Reading the interface of a minibinder for a DUF559 domain

A leucine stands at the start of one target helix, just past a short threonine-proline-serine loop, and two helices of the starting binder meet over it. The target is a DUF559 domain-containing protein from Alphaproteobacteria, and the binder is a 74-residue helical miniprotein. Every structure here is predicted, and every judgment of binding is inferred from those structures, with nothing measured.

Target sequence: MSRSDRAAARNVAVLRARALRRTPSLPEGLLWQVLRTRPGDLKFRFQHPFERCTVDFYCPAARMVVEVDGDSHTMGSNPQRDAARDRWLATKGLHVLRFDAADVLRDVESVLRAILLAARR

Starting binder: SAEERVRLLEKIQRVLDEIQRAEGDGDELIEELRRLVEELRRLIEEKNPSPRSRMVLRLVEMHMEDVIRRYRSQ

The two are predicted to dock like this:
């Protein structure tokens, strides 16, 4: 197998791994199960790719991104990178909502209500 | 109580994260995960059954099986 064939195979494997290994966290999975029902007649997309990032949930009709912060019990997130990502999304006219994983585990329905309220502007 | 349920869900979350990060012995972590989910089932069914809590249990069980399936297909 040539070097270019190996590079192409790795690129396909990376893209396939992105699609497969992006197993949702438990809070993301709980939230997705309620969002996939089209609450308020709004369609949400799970793990939607944009040019520079992939977001947890995207509602095109509301131009809204919803993110579950998986570091509610850790310091694993990078605040500067999160701020740059949110700023980039804002330049695209997207409104970003961010919820702590703990809040989703505590009461996914309250999180859903906040999302639907924000979608109405 | 709802507090017991949240604490158990947080434990389940941590074990799921360890499995996804390939930390430690995956088979032992999967057994721990099954014990915690069974404990969640008993908590919900014996103390506070409701449509909402049963929905949470079903979602947790589906998520667990998805994580296990992905772990074993690697």
């Amino acid at each position: 197998m040539s070097r270019s064939d190996r590079a192409a195979a790795r690129n396909v494997a990376v893209l396939r791994a992105r699609a497969l290994r992006r197993t949702p966290s438990l809070p993301e999975g709980l939230l997705w199960q309620v969002l996939r029902t089209r609450p308020g007649d709004l369609k949400f997309r799970f793990q939607h790719p944009f040019e520079r990032c992939t977001v947890d949930f995207y509602c095109p009709a509301a131009r809204m991104v919803v993110e579950v912060d998986g570091d509610s019990h850790t310091m694993g997130s990078n605040p500067q990178r999160d701020a740059a990502r949110d700023r980039w999304l804002a330049t695209k006219g997207l409104h970003v909502l961010r919820f702590d994983a703990a809040d989703v585990l505590r009461d996914v329905e309250s999180v859903l209500r906040a999302i639907l309220l924000a979608a109405r502007r | 109580s709802a507090e017991e349920r949240v604490r158990l869900l947080e434990k389940i979350q941590r074990v799921l994260d360890e499995i996804q990060r390939a930390e430690g012995d995956g088979d032992e972590l999967i057994e721990e995960l099954r014990r915690l989910v069974e404990e969640l089932r008993r908590l919900i069914e014996e103390k506070n059954p409701s449509p909402r809590s049963r929905m949470v249990l079903r979602l947790v069980e589906m998520h667990m099986e998805d994580v296990i399936r992905r772990y074993r297909s690697q």

That leucine is target L26. From binder helix 1, Q13 rests on L26 and P27, while V6 and L9 meet target R106 and L105. From helix 3, H63 and R70 reach the target's T23–L26 stretch, L59 lies against L30 and Q33, and R52 pairs with E109. Each variant is built on the parent, meaning the best design so far, and compared with it.

Q13M/V67N/R70K is evaluated for its effect on binding, and the predicted call is strongly unfavorable. In the parent, Q13 covers target L26 and P27, V67 grazes T23, and R70 hydrogen-bonds to T23. The variant yields no reliable bound structure, so there are no new contacts to read and no way to divide the blame.

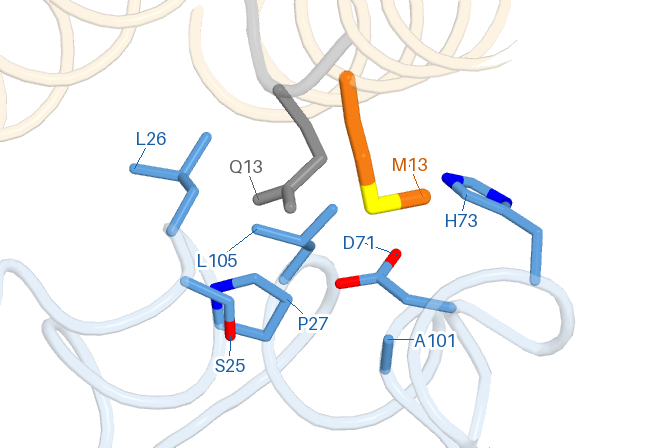
Q13M near target S25, L26 and P27, with the old side chain gray, the new one orange and target residues blue. These views use one predicted model apiece and draw its polar contacts as dashes; a bond that most other predictions lack is treated as absent in the text.

In the L59A variant, the binder's predicted hold on the target is about the same. Alanine on helix 3 still touches target L30 and Q33, and binder M62 now meets Q33 too. The leucine's bulk seems dispensable here, perhaps because a neighbor makes up for it. The parent keeps L59.

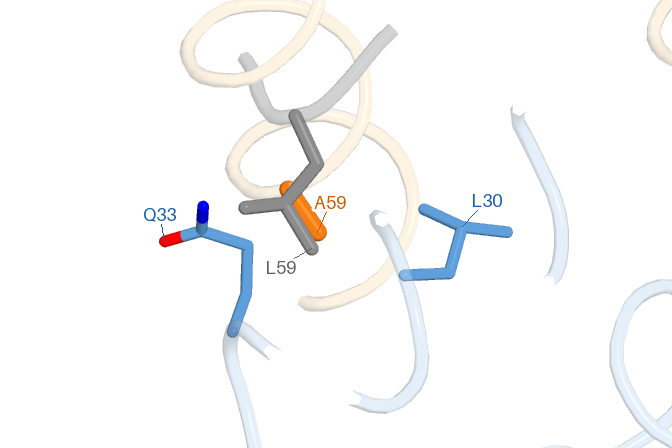
L59A beside target L30 and Q33.

Against the parent, V6Y/L9E/V67A is predicted to be far worse. Binder V6 and L9 normally lie against target R106 and L105, and V67 skims T23, but the variant cannot be placed with confidence. A large ring at 6 could crowd the surface, and a charge at 9 is a poor partner for leucine, though neither is tested alone.

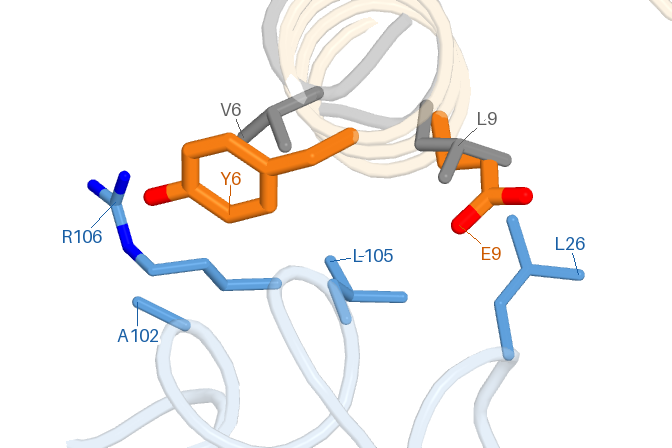
V6Y and L9E facing target A102, L105 and R106.

The predicted affinity of L9V/Q13M/L59E comes out behind the parent's. V9 and M13 keep their predecessors' partners, while E59 adds target G29 to L30 and Q33. Binder V56 and V60 gain contact with L30 and L26, but H63 stops packing against P24, and R70 against T23. A carboxylate beside nonpolar L30 is one plausible cost among several.

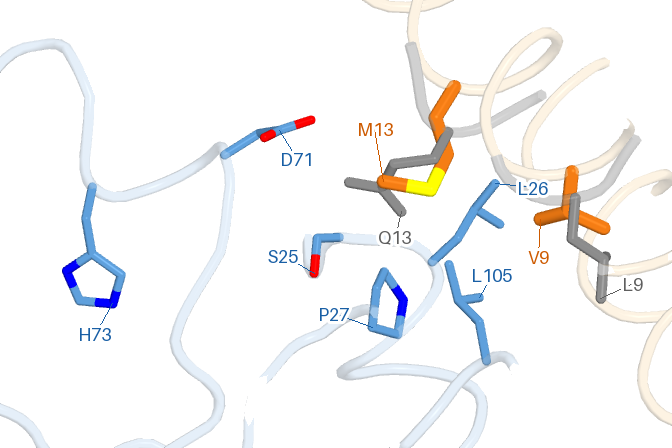
Q13M and L9V near target L26, P27 and L105.

H63N receives a favorable predicted call. The histidine on helix 3 hydrogen-bonds to the backbone of target P24 and L26; asparagine keeps the P24 bond and sits against T23 and L26. Binder V6 gains L105, M55 gains Q33, and Q13 trades P27 for S25, although R70 no longer packs against T23. A smaller polar side chain may let both helices settle more comfortably. This variant becomes the parent.

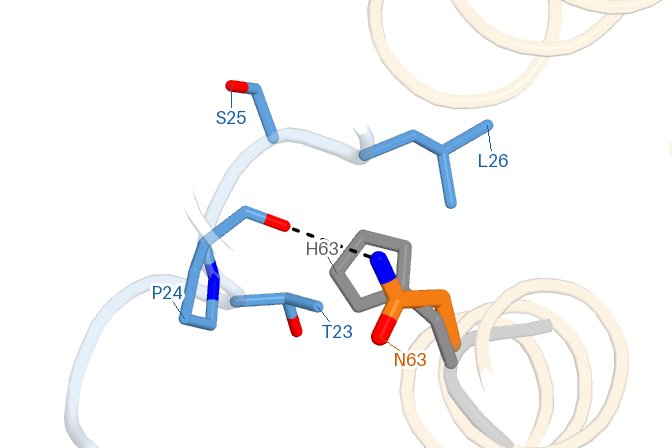
H63N beside target T23 to L26, with the old binder laid onto the new pose.

In E10D/R52L/D66S, the modelled hold on the target is weaker. Shortening binder residue 10 ends its faint contact with target A102 and L105. L52 exchanges the E109 salt bridge for packing against V108, and S66 lacks the hydrogen bond that D66 makes to T23. Binder N63 and V67 also leave T23, and R70 loses a bond to the R18 backbone. With losses at both ends of helix 3, no single cause stands out.

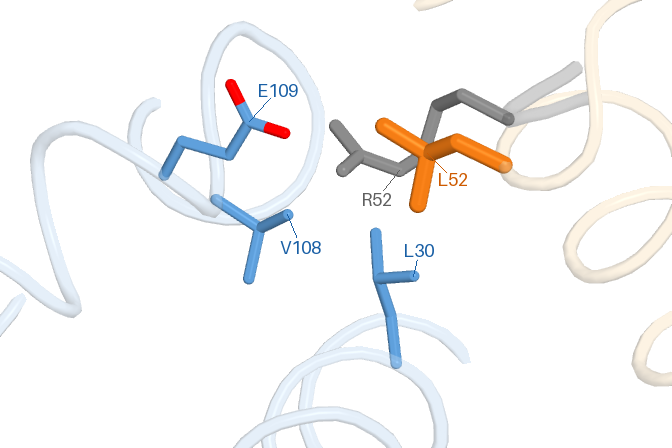
R52L near target V108 and E109.

V56Y is computed to bind less well than the parent. Valine on helix 3 only grazes target L30, whereas tyrosine presses against it and hydrogen-bonds to the L105 backbone. Farther along, binder R70 loses its bond to the R18 backbone. The local gains do not explain the result; possibly the rigid ring disturbs how the helix lies.

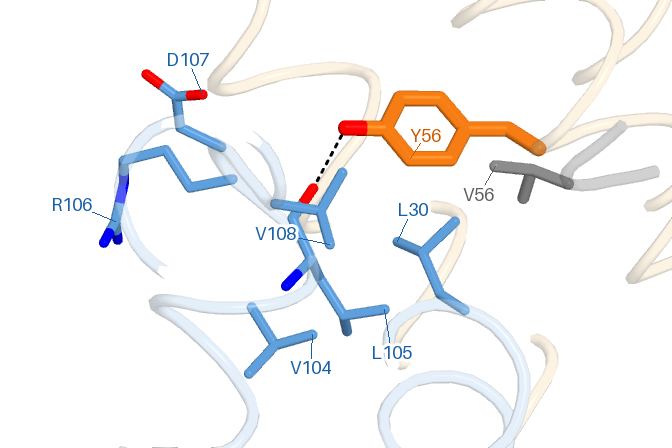
V56Y between target L30 and L105.

For R14E/L16R/R70K, predicted affinity falls far behind. On helix 1, E14 gives up a salt bridge to target D71 and contact with H73, putting an acid where a positive charge has a partner. R16 bonds to the P24 backbone instead of covering L26. K70 bonds to T23 in place of the arginine's bonds to the R18–R21 backbone. Binder Q13 also leaves L26, and N63 and V67 leave T23. Uncovering L26 may well contribute.

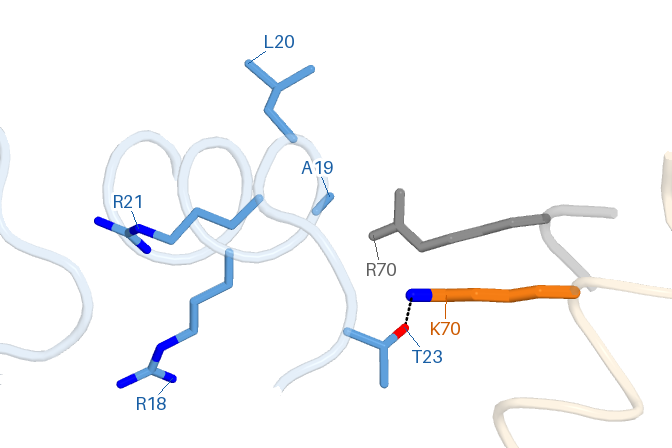
R70K near target R18 to R21 and T23.

The predicted call on Q20R/V60A/R70G is neutral. Binder residue 20 stays at the fringe near target T23, A60 reaches L26 only faintly, and V67 loses T23. Glycine at 70 abandons all of the arginine's contacts with R18–R21. Unless another edit compensates, those bonds are worth little, which makes R70K a less likely culprit in the earlier variants. The parent stays.

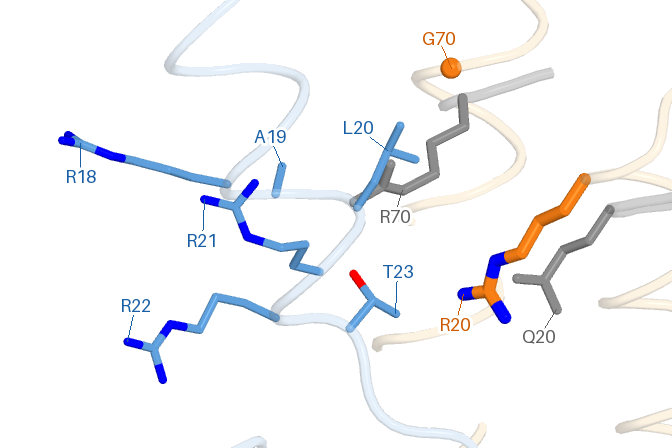
R70G and Q20R along target R18 to T23.

With Q13E, the binder's expected hold is weaker. Glutamate on helix 1 keeps the glutamine's packing against target S25 and L26 and its bond to the L26 backbone, while binder V6 loses L105. Since the shapes are nearly identical, charge is the likely difference: a partly buried carboxylate gives up water at a higher price than an amide.

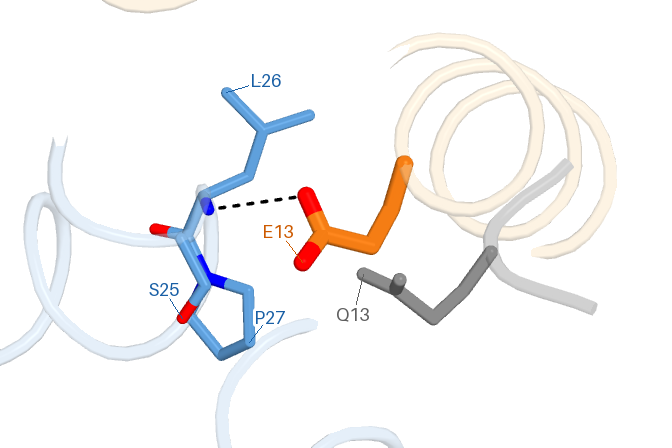
Q13E against target S25, L26 and P27.

Relative to the parent, R52Q/V56L/M62E is predicted to be better. Q52 drops the salt bridge to target E109 and only brushes it and V108. L56 makes real contact with L30, and residue 62 has no lasting partner before or after. The binder shifts, bringing V6 onto A102, while N63 loses T23 and its P24 bond and D66 loses its T23 bond. Leucine may fill the space by L30 more comfortably than tyrosine, but the credit cannot be separated. All three edits enter the new parent.

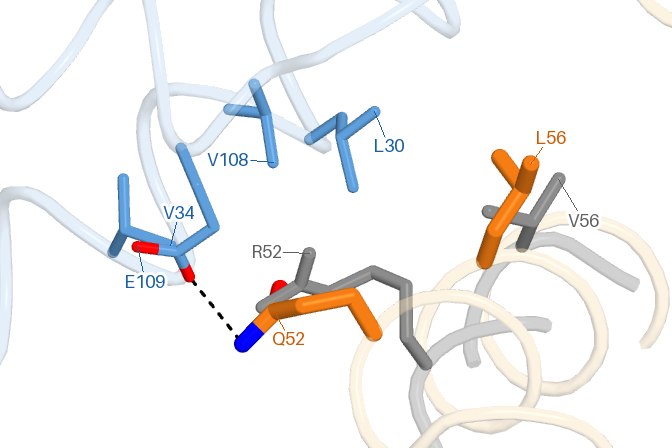
R52Q and V56L near target L30, V108 and E109.

V6A/S50T/R54K comes out far behind in predicted affinity. Valine on helix 1 spans target A102, L105 and R106; alanine reaches only R106, and the binder moves. Binder positions 50, in a loop, and 54, on helix 3, make no stable target contact in either form. That points toward V6A, although the other edits could act through the binder's own structure.

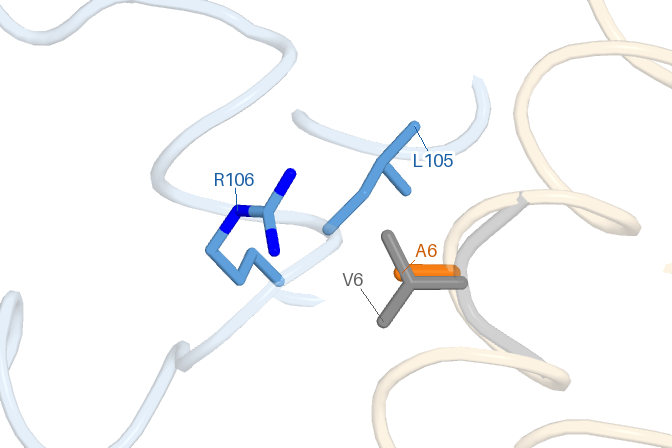
V6A near target L105 and R106, with the old binder laid onto the new pose.

For V6I/I12G/R70V, the computed call is strongly unfavorable. No trustworthy complex emerges to compare with the parent, where V6 meets target A102, L105 and R106, I12 grazes L26, and R70 bonds to T23. Isoleucine might overfill the valine's place, but glycine in the middle of helix 1 could equally destabilize the binder.

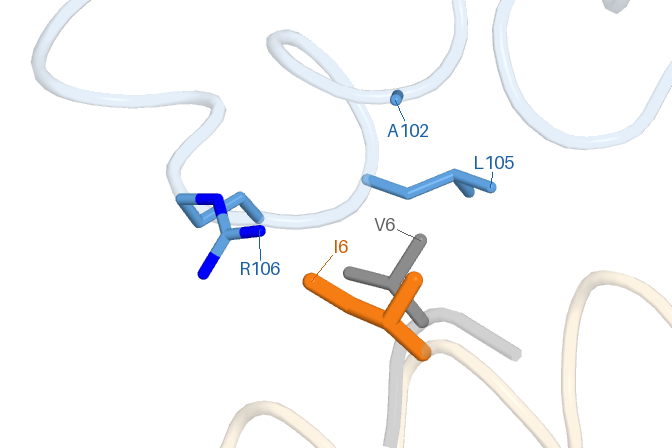
V6I facing target A102, L105 and R106.

In the N63Y variant, the predicted hold is far weaker. Asparagine here touches only target L26, while tyrosine contacts P24, S25, L26 and G29 and bonds to the P24 and S25 backbone. The binder shifts, and Q13, Q20 and L59 gain contacts, but V6 loses A102 and L105 and E3 loses its salt bridge to R106. The large ring seems to lever helix 1 out of place, consistent with asparagine also outperforming histidine.

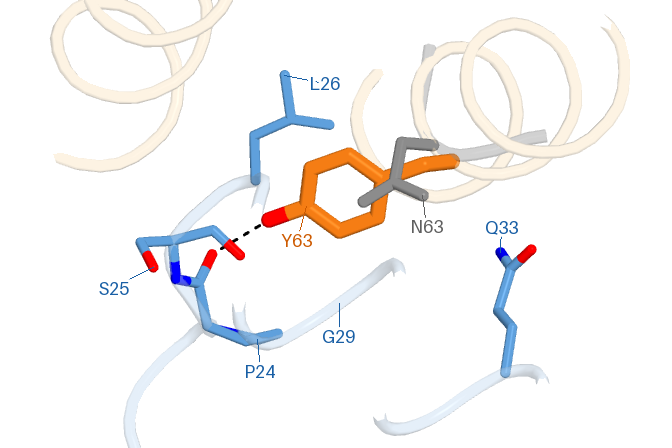
N63Y near target P24 to L26 and G29, with the old binder laid onto the new pose.

E10Y/L16Y/R21F is modelled as roughly equivalent to the parent. On helix 1, Y10 turns a faint contact into packing against target A102 and L105, with a bond to the A102 backbone. Y16 still covers L26, and F21 drops a marginal contact with H73. Binder Q52 and M55 gain V108 and V34, but Q13 and N63 stop packing against L26. Gains and losses may cancel, and the parent is retained.

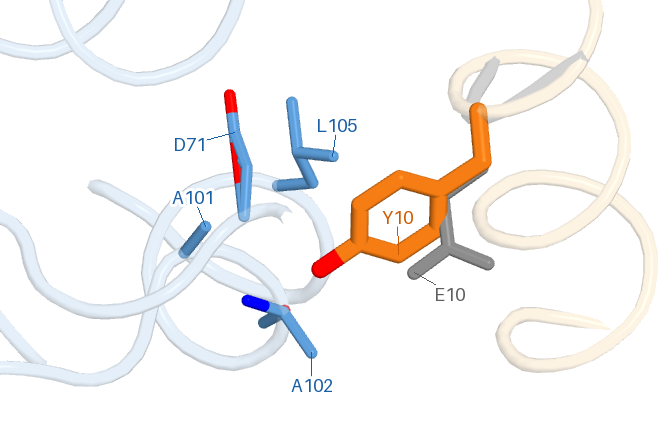
E10Y near target A102 and L105, with the old binder laid onto the new pose.

The predicted affinity of E10M comes out about even. Methionine on helix 1 lies against target S72, A101 and L105, where glutamate hardly reaches A102 and L105. The binder shifts and N63 regains its P24 bond, but V6 loses L105 and L56 loses L30. The new packing appears to replace contacts more than add to them, and the edit is not kept.

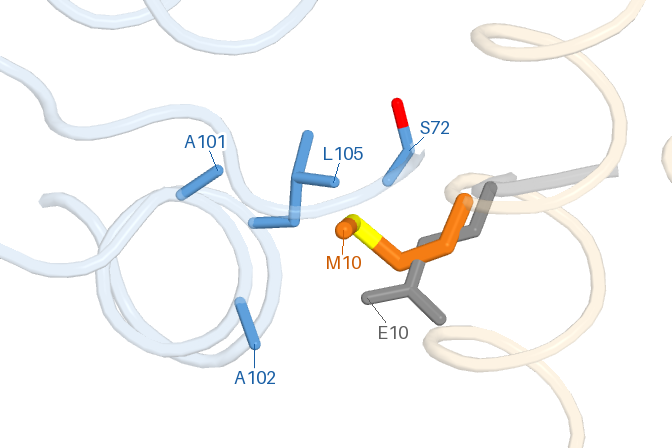
E10M near target S72, A101 and L105.

The best design overall is H63N/R52Q/V56L/M62E. It is predicted to bind far better than the starting binder, and its interface is modelled with confidence.

Final binder: SAEERVRLLEKIQRVLDEIQRAEGDGDELIEELRRLVEELRRLIEEKNPSPQSRMLLRLVEENMEDVIRRYRSQ

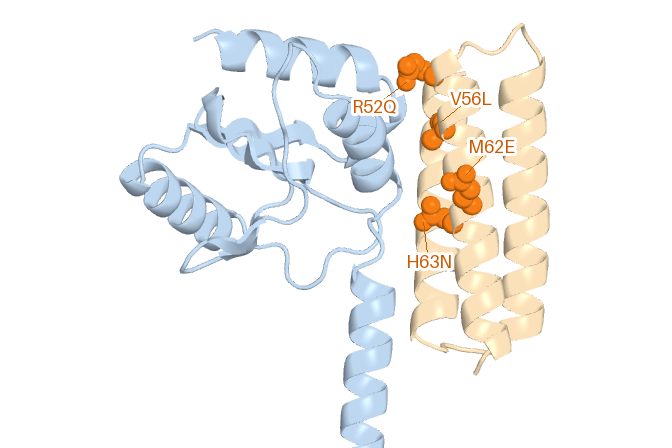
The final complex, with the target pale blue, the binder pale orange and side chains that differ from the start as orange spheres.

The predictions favor a binder that surrounds target L26 while staying seated on A102, L105 and R106. Around L26, that means uncharged Q13 bonding to the backbone, nonpolar surface from L16 and V60, and a compact polar residue at 63, where asparagine beats both rings tried. At the other patch, V6 and L9 supply aliphatic packing and E3 pairs with R106. Every variant that replaces V6 fares far worse, though always with other edits present. Target L30 is met by L56 and L59, with M55 against Q33 nearby; the predictions favor leucine at 56 as part of a combined change, and tolerate alanine at 59.

The binder's salt bridge to target E109 and the contacts of its R70 look expendable, and extra bulk at 10 brings no clear predicted gain. The models argue against glutamate at 13 and tyrosine at 56 or 63, and less directly against charges at 9, 16 or 59 and glycine at 12. Above all, they disfavor edits that win local contacts while pulling the rest of the binder off the target.